# Antibody variants against a stress-response A/B barrel protein

The starting design was an antibody Fv set against a helix and the adjoining strand of its target, a bacterial stress-response A/B barrel domain-containing protein. All structures and binding effects described here were computed rather than measured.

Target sequence: MITHIVMWRLKDENKEANKLEIKRLLEDLKGKIEVLESIAVSFNDPQSDPKNFEVILHTTFKNLQDLDIYAKHPEHLKVVDFIKSVVTERVAIDY

Starting design: VH: QVQLVQSGAEVKKPGSSVKVSCKASGYTFSVYLIHWVRQAPGQGLEWMGEIGPRYSLTDYNQRFKGRVTITADESTSTAYMELSSLRSEDTAVYYCARGNYLLIGALDIWGQGTLVTVSS VL: DIVMTQTPLSLSVTPGQPASISCRSSQSLLDFYGYRSLHWYLQKPGQSPQLLIYEASNRASGVPDRFSGSGSGTDFTLKISRVEAEDVGVYYCMQLVQPPRTFGQGTKLEIK

In silico complex, binder last:
Amino acid sequence: MITHIVMWRLKDENKEANKLEIKRLLEDLKGKIEVLESIAVSFNDPQSDPKNFEVILHTTFKNLQDLDIYAKHPEHLKVVDFIKSVVTERVAIDY
Amino acid sequence: QVQLVQSGAEVKKPGSSVKVSCKASGYTFSVYLIHWVRQAPGQGLEWMGEIGPRYSLTDYNQRFKGRVTITADESTSTAYMELSSLRSEDTAVYYCARGNYLLIGALDIWGQGTLVTVSS
Amino acid sequence: DIVMTQTPLSLSVTPGQPASISCRSSQSLLDFYGYRSLHWYLQKPGQSPQLLIYEASNRASGVPDRFSGSGSGTDFTLKISRVEAEDVGVYYCMQLVQPPRTFGQGTKLEIK
């Protein structure tokens, strides 16, 4: 099993609306991408440190080959295009 | 067939405005970016700005600060670029082009171009 | 702004001979997802630009395999293995890693 975690910081413009849209677009990938076993998006708690990353993605896959299929999937690339337009920073880890 | 069809050539006086249209067909308009690129006679390509039609997210080349407005109408699958306070150096061919997210944003479909001539 | 510098600005080639065009950027063109946001366009005489190579090295649909792209970071190259008469025009590199999007100055390819 491979767990793929991504966190983002967003641009200041329309931040709250964009956080919700990232969540909607990413979680809608469930059922569109066969190799995607689980997906959930959460937000930094408003009462937590505002310097924290603002959006977290948690996904799981059977193996690294399936993660690669997900990464290159047309439905995922569409979501990537939106995310790139609204974020300033991205970090990731796979385990 | 995927295509972008632009409005016809225009002749304008200095100080006026021009609005060029770009009608898309053959694909889902709201999903792809529309870019505007101009080319002065004998010169290279200059990016003016872009719009994401679904959310009307725009970005502009600061060189045109305050003079360029890009809009999109999903109901007609048409993007517009308006350039105000025209000067003689704004004489150029103006292109719209589709940014294709499947091709890492590359401009895969271009309109035929619209010649805008600014003369006194 | 990311400055895109093409060399040479003009190229005169005997048909059947190779051609090579360099594009250098003032900063890395690697995006947040590890893609090289560098694309090549050809503008044939009297025509709109057309996409030739996307993401540094992938040929667009319908582009002959005599065209190839390579590079990473700040240095990119477009190669034509055997130039044909239909390859005449101006070649542009373009970055899309950040606004404002910028093009190289263009490289005019002519037949000797």

Numbering is sequential along each chain. Heavy-chain V31, Y101 and L102 covered the target helix at P74, L77, K78 and D81. Heavy-chain Y55 and L57 met target F82, Y55 also hydrogen-bonded to target E21, and heavy-chain R54 lay near the like-charged target R24. In the light chain, D31 formed a salt bridge with target K84, F32 lay along target V87 to R90, and Y33 hydrogen-bonded to target W8.

Each variant was compared with the parent, meaning the best design up to that point.

## 1. Light-chain Y33F

Light-chain Y33F had a strongly negative predicted effect. This CDR-L1 tyrosine had rested against target V80, K84 and R90 while hydrogen-bonding to W8. Phenylalanine lacks the hydroxyl, a plausible cause, but the variant could not be placed reliably on the target.

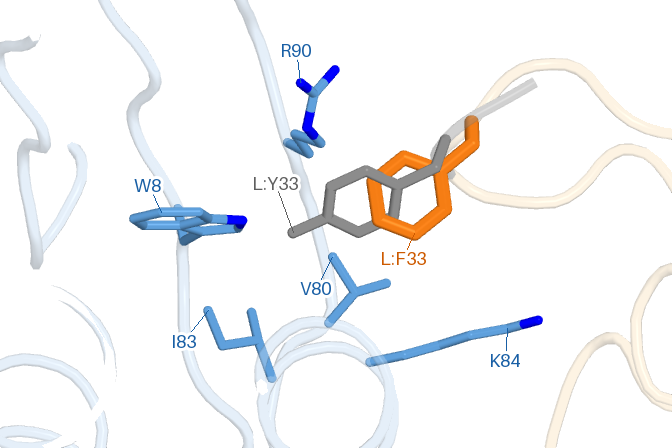
Light-chain Y33F, with the old side chain in gray, the new one in orange and target W8, V80, I83, K84 and R90 in blue. Each close-up shows one of several predicted models, with close polar atoms joined by dashes; only those that persist from model to model count as bonds in the text.

## 2. Heavy-chain Y101D

Predicted affinity fell sharply with heavy-chain Y101D. The CDR-H3 tyrosine had lain across target L77, K78 and D81. No dependable binding arrangement emerged for the variant, but aspartate would be expected to cover less of the helix and to bring a negative charge near target D81.

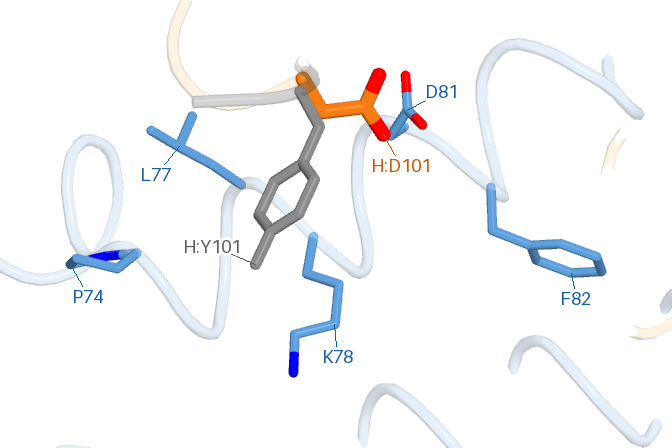
Heavy-chain Y101D laid onto the parent's pose, beside target P74, L77, K78, D81 and F82.

## 3. Heavy-chain L33H

Heavy-chain L33H raised predicted affinity greatly, and this variant became the parent. Leucine and histidine at this CDR-H1 site both only grazed target D81, while elsewhere light-chain F32 gained a backbone hydrogen bond to target R90. A polar ring may suit the neighboring acid better, although the local contacts did not explain so large a gain.

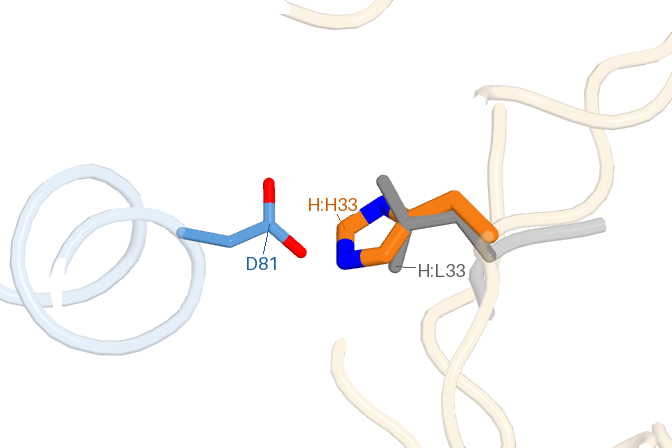
Heavy-chain L33H beside target D81.

## 4. Heavy-chain V31D

The predicted effect of heavy-chain V31D was positive, and the swap was carried forward. In the parent, this CDR-H1 valine no longer held a consistent contact with the target. Aspartate lay against target K78 and formed a salt bridge with it, so charge pairing probably supplied the gain.

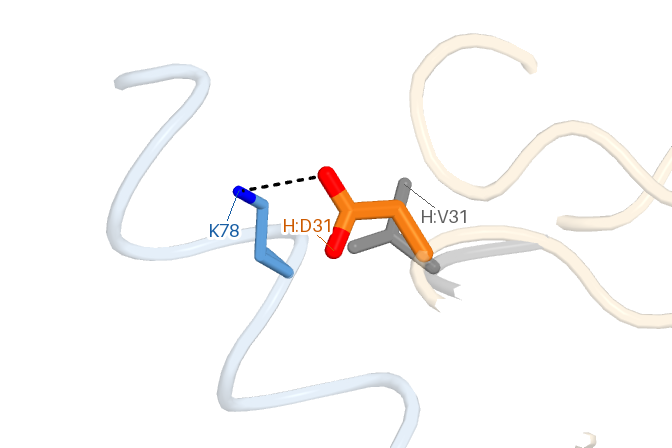
Heavy-chain V31D beside target K78.

## 5. Heavy-chain H33F

With heavy-chain H33F, predicted affinity fell steeply. Phenylalanine pressed against target D81, which histidine had only brushed, and heavy-chain Y55 gained a hydrogen bond to target R24. Covering a carboxylate with a nonpolar group can displace water without replacing its hydrogen bonds, which may be why both phenylalanine and leucine trailed histidine.

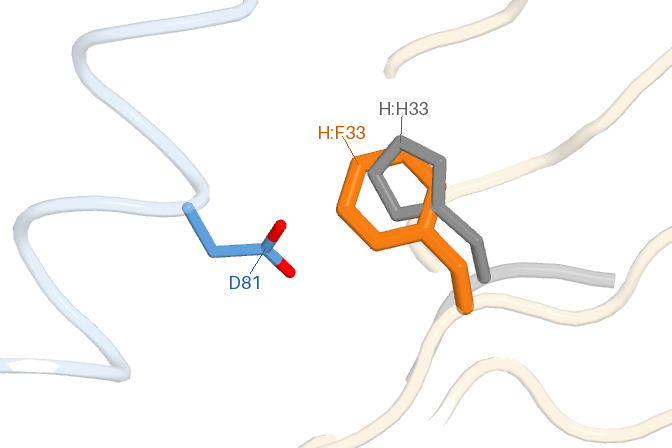
Heavy-chain H33F next to target D81.

## 6. Light-chain F32Y/Y35F

The double swap F32Y/Y35F in the light chain lowered predicted affinity. Y32 kept the packing and backbone hydrogen bond with target R90 but lost target V87, T88 and E89. F35 touched target L77, as the tyrosine had. Reduced coverage of the strand may have mattered, though the two CDR-L1 swaps were not separated.

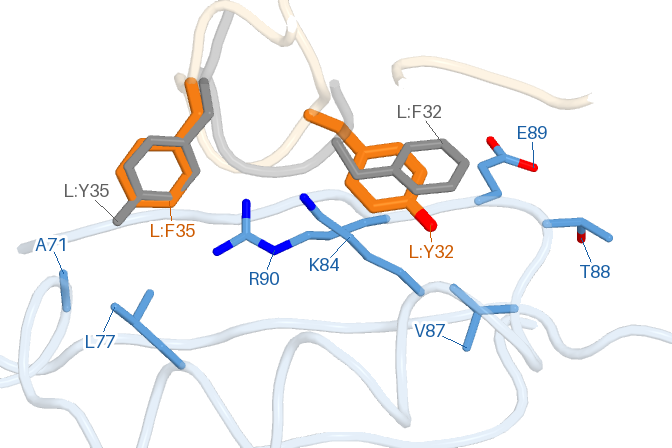
Light-chain F32Y/Y35F with target A71, L77, K84 and V87 to R90.

## 7. Heavy-chain Y55F/Y101L

Heavy-chain Y55F/Y101L had a large negative predicted effect. In CDR-H2, F55 gave up the hydrogen bond to target E21 and the packing against E21 and F82, whereas L101 still reached target L77, K78 and D81. Heavy-chain H33 gained a hydrogen bond to target D81, but light-chain Y33 lost its bond to target W8 and light-chain Y35 left target L77. The cost could not be assigned to either swap alone.

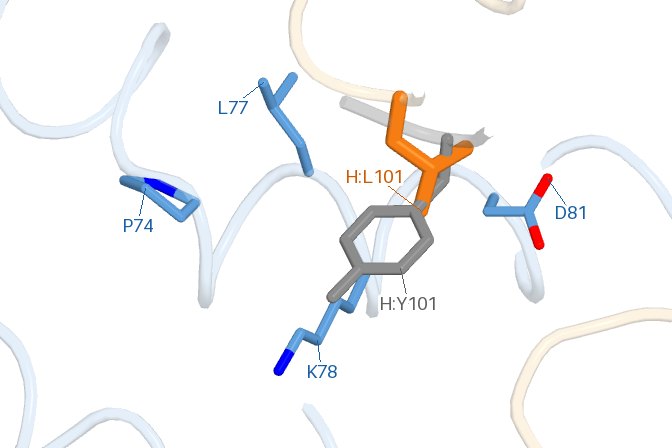
Heavy-chain Y101L against target P74, L77, K78 and D81.

## 8. Light-chain Y33F

Light-chain Y33F, now made in the parent carrying heavy-chain V31D/L33H, lowered predicted affinity. The ring stayed against target V80, K84 and R90 and also reached I83, but the hydrogen bond to W8 was gone. The added nonpolar contact apparently did not make up for the hydroxyl.

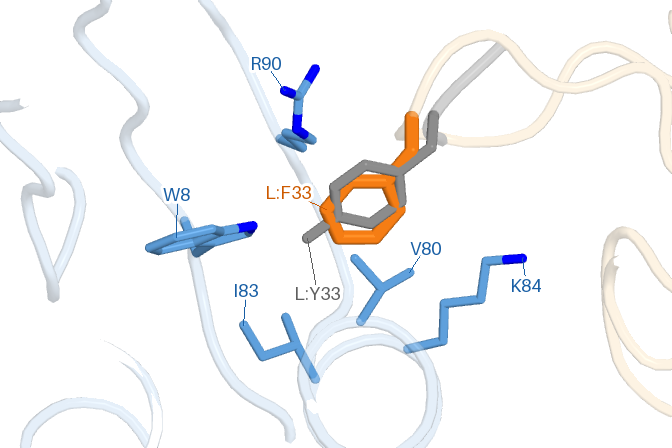
Light-chain Y33F among target W8, V80, I83, K84 and R90.

## 9. Light-chain D31Y

A large fall in predicted affinity followed light-chain D31Y. The CDR-L1 aspartate had formed a salt bridge with target K84, which a bulky, neutral tyrosine cannot do. That loss was a likely contributor, although the modelled complex was too uncertain to show new contacts.

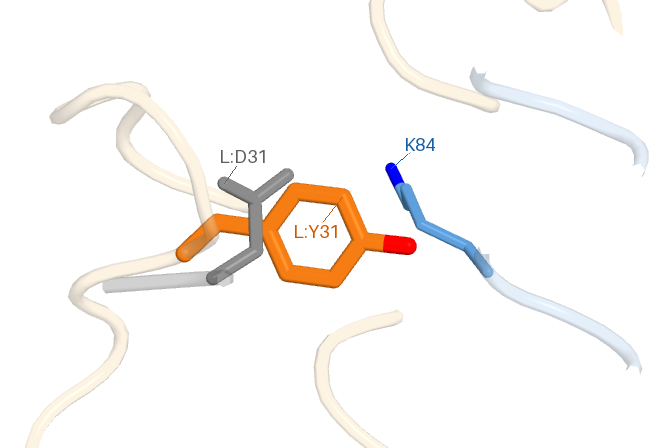
Light-chain D31Y laid onto the parent's pose, beside target K84.

## 10. Light-chain Y33N

For light-chain Y33N, the predicted effect was strongly negative. Asparagine made no hydrogen bond to target W8 and only skimmed V80, K84 and R90. Polarity alone seemed insufficient, probably because the tyrosine ring both filled this site and carried its hydroxyl within reach of W8.

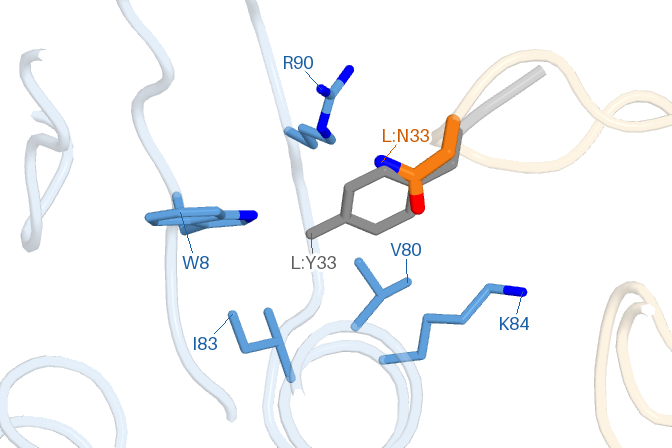
Light-chain Y33N with target W8, V80, I83, K84 and R90.

## 11. Heavy-chain D31N/light-chain Y33K

Combining heavy-chain D31N with light-chain Y33K sharply reduced predicted affinity. The variant had no trustworthy placement, leaving only chemistry as a guide. Asparagine removed the charge that had paired with target K78, and lysine put a positive charge where tyrosine had met target K84 and R90. Either or both could have been responsible.

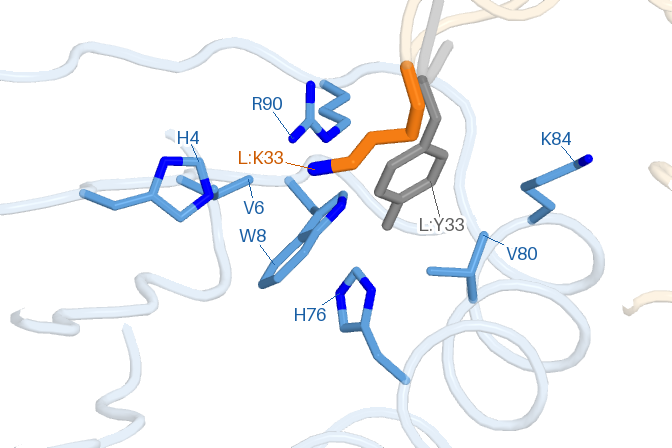
Light-chain Y33K laid onto the parent's pose, among target residues including W8, V80, K84 and R90.

## 12. Heavy-chain Y55K/light-chain F32L

Predicted affinity rose sharply with heavy-chain Y55K/light-chain F32L, and both swaps passed into the parent. Heavy-chain K55 made no lasting contact, giving up target E21 and F82. Light-chain L32 kept target E89 and R90 but lost V87, T88 and the backbone hydrogen bond to R90. Elsewhere, heavy-chain H33 gained a hydrogen bond to target D81, and light-chain Y35 left target L77.

These changes, mostly losses, did not explain the rise, and the same bond to D81 had appeared in variant 7, where predicted affinity fell. Neither swap could be credited individually.

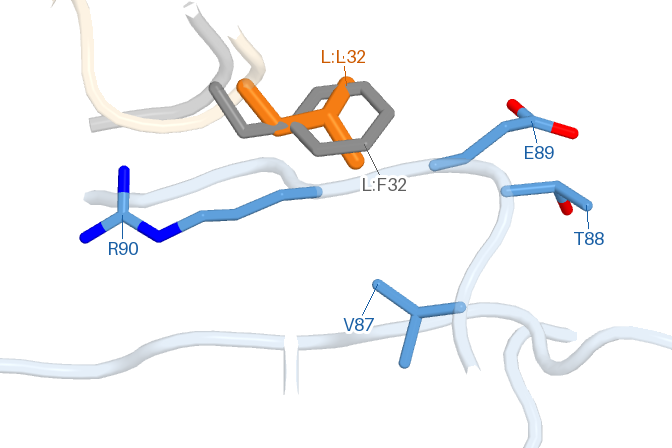
Light-chain F32L alongside target V87, T88, E89 and R90.

## 13. Light-chain Y33L

Light-chain Y33L caused a steep fall in predicted affinity. Leucine retained target V80 and K84 but lost R90 and the hydrogen bond to W8. Light-chain L32 picked up target T88, and light-chain Y35 hydrogen-bonded to the backbone of target A71, yet these additions apparently could not replace the tyrosine's ring and hydroxyl.

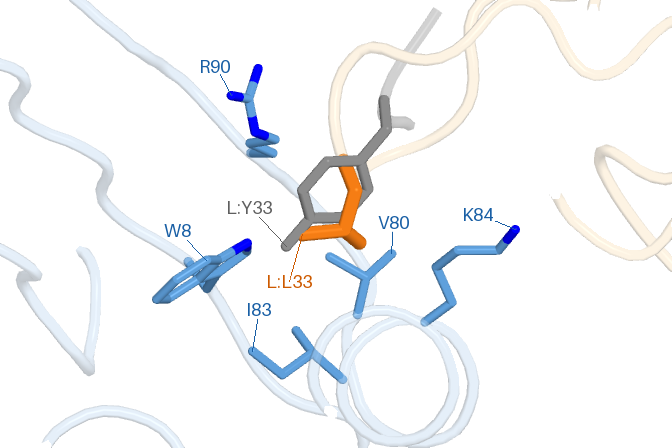
Light-chain Y33L among target W8, V80, I83, K84 and R90.

## 14. Heavy-chain G52L

Heavy-chain G52L left predicted affinity essentially unchanged, and the parent was retained. The CDR-H2 glycine had made no regular target contact, and leucine just reached target F82. Heavy-chain K55 also gained a salt bridge with target E21. The site seemed to have room for a larger side chain without rewarding it.

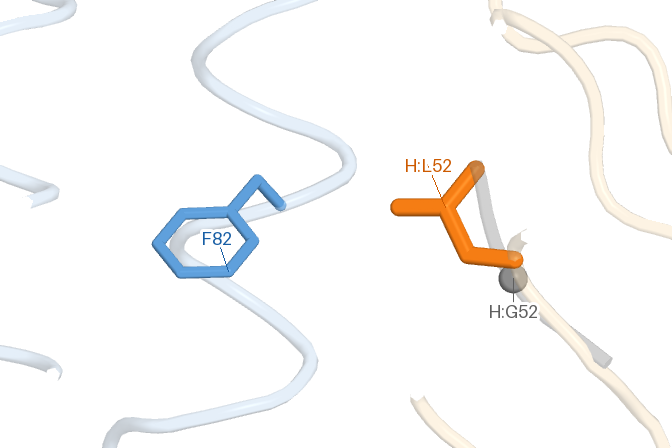
Heavy-chain G52L near target F82.

## 15. Heavy-chain D31K/L57R

The predicted effect of heavy-chain D31K/L57R was negative. At position 31, the salt bridge with target K78 gave way to two positive charges close together. In CDR-H2, R57 lay against target F82 as leucine had. Repulsion at K78 would agree with variant 4, although the arginine may also have contributed.

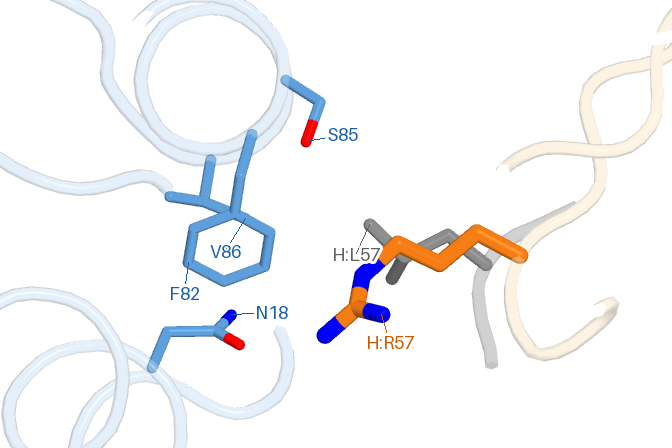
Heavy-chain L57R with target N18, F82, S85 and V86.

## 16. Light-chain D31W

Predicted affinity fell far below the parent's with light-chain D31W. Tryptophan lay against target V80 and K84 without the salt bridge, and the antibody shifted. Light-chain Y33 exchanged target W8 and V80 for H4 and A71, light-chain L32 lost target E89, and heavy-chain D59 formed a salt bridge with target K11. Together with variant 9, this suggested that a small acid here helped hold CDR-L1 in place.

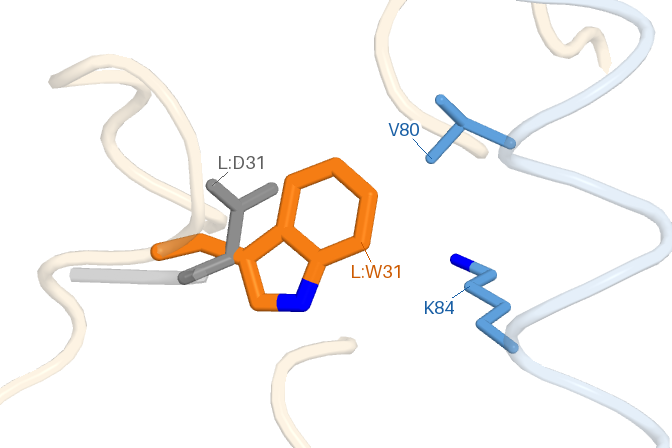
Light-chain D31W beside target V80 and K84, with the parent laid onto the new pose.

## 17. Light-chain L32Y

Light-chain L32Y had a strongly negative predicted effect. Leucine had touched only target E89 and R90, whereas tyrosine spanned V87 to R90, hydrogen-bonded to the T88 backbone and restored the backbone hydrogen bond to R90. The contacts did not account for the fall, a reminder that a broader interface need not be a more favorable one.

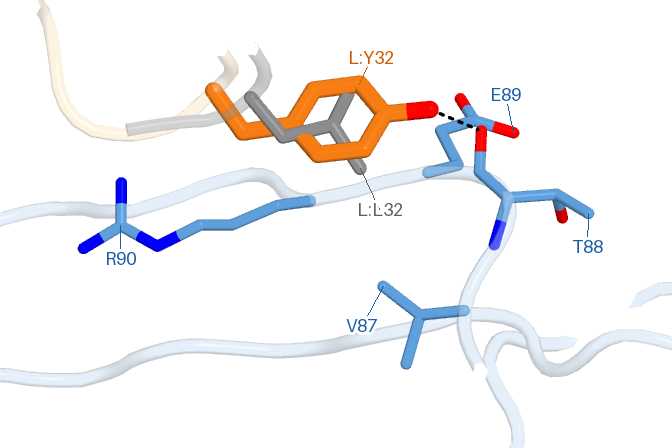
Light-chain L32Y along target V87, T88, E89 and R90.

## 18. Heavy-chain Y101S/light-chain L32D

Heavy-chain Y101S/light-chain L32D greatly lowered predicted affinity. No reliable complex was obtained. Serine removed the ring that had covered target L77, K78 and D81, and aspartate introduced an acid where leucine had met target E89 and R90. Lost packing and repulsion from E89 were both plausible, but could not be told apart.

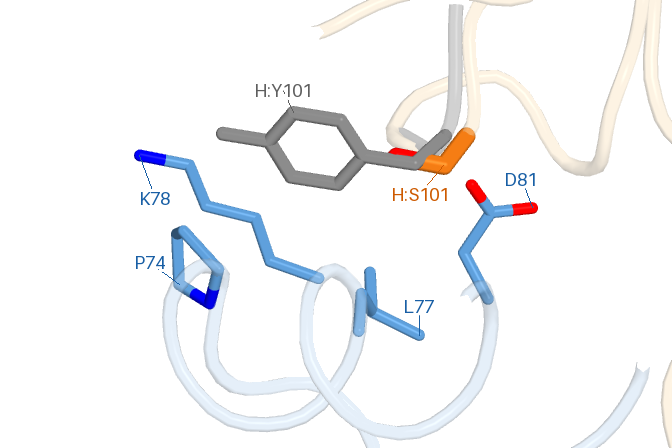
Heavy-chain Y101S with target P74, L77, K78 and D81.

## Final design and target preferences

Variant 12 was the best overall, with predicted affinity far above the start and a confidently modelled interface. It carried heavy-chain V31D/L33H/Y55K and light-chain F32L.

Final design: VH: QVQLVQSGAEVKKPGSSVKVSCKASGYTFSDYHIHWVRQAPGQGLEWMGEIGPRKSLTDYNQRFKGRVTITADESTSTAYMELSSLRSEDTAVYYCARGNYLLIGALDIWGQGTLVTVSS VL: DIVMTQTPLSLSVTPGQPASISCRSSQSLLDLYGYRSLHWYLQKPGQSPQLLIYEASNRASGVPDRFSGSGSGTDFTLKISRVEAEDVGVYYCMQLVQPPRTFGQGTKLEIK

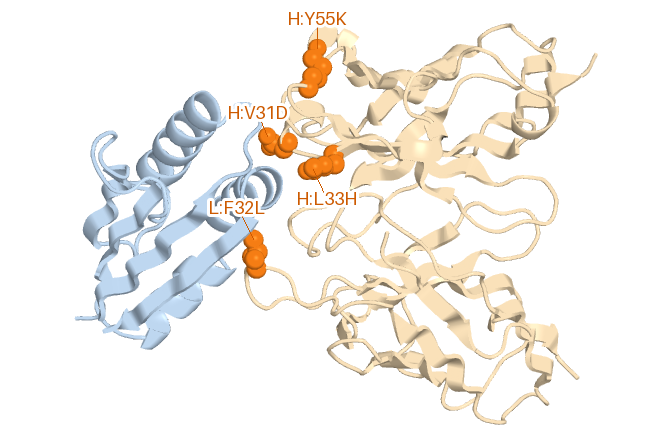
The final complex, with the target in pale blue, the antibody in pale orange and side chains that differ from the start as orange spheres.

The predictions favored small acids facing the lysines of the target helix, with heavy-chain D31 at K78 and light-chain D31 at K84, and a polar histidine at heavy-chain 33 facing target D81. They also favored two tyrosines. Light-chain Y33 combined packing against target V80, K84 and R90 with a hydrogen bond to W8, and heavy-chain Y101 covered target L77, K78 and D81, although only aspartate was tested alone in its place. Leucine was preferred to tyrosine at light-chain 32, beside target E89 and R90. Heavy-chain L57 and L102 added nonpolar contacts with target F82 and P74, and heavy-chain R54 paired with target E21, but none was varied alone.

The predictions argued against replacing either tyrosine, putting nonpolar side chains at heavy-chain 33, placing bulky aromatics at light-chain 31, or giving up the acid opposite target K78.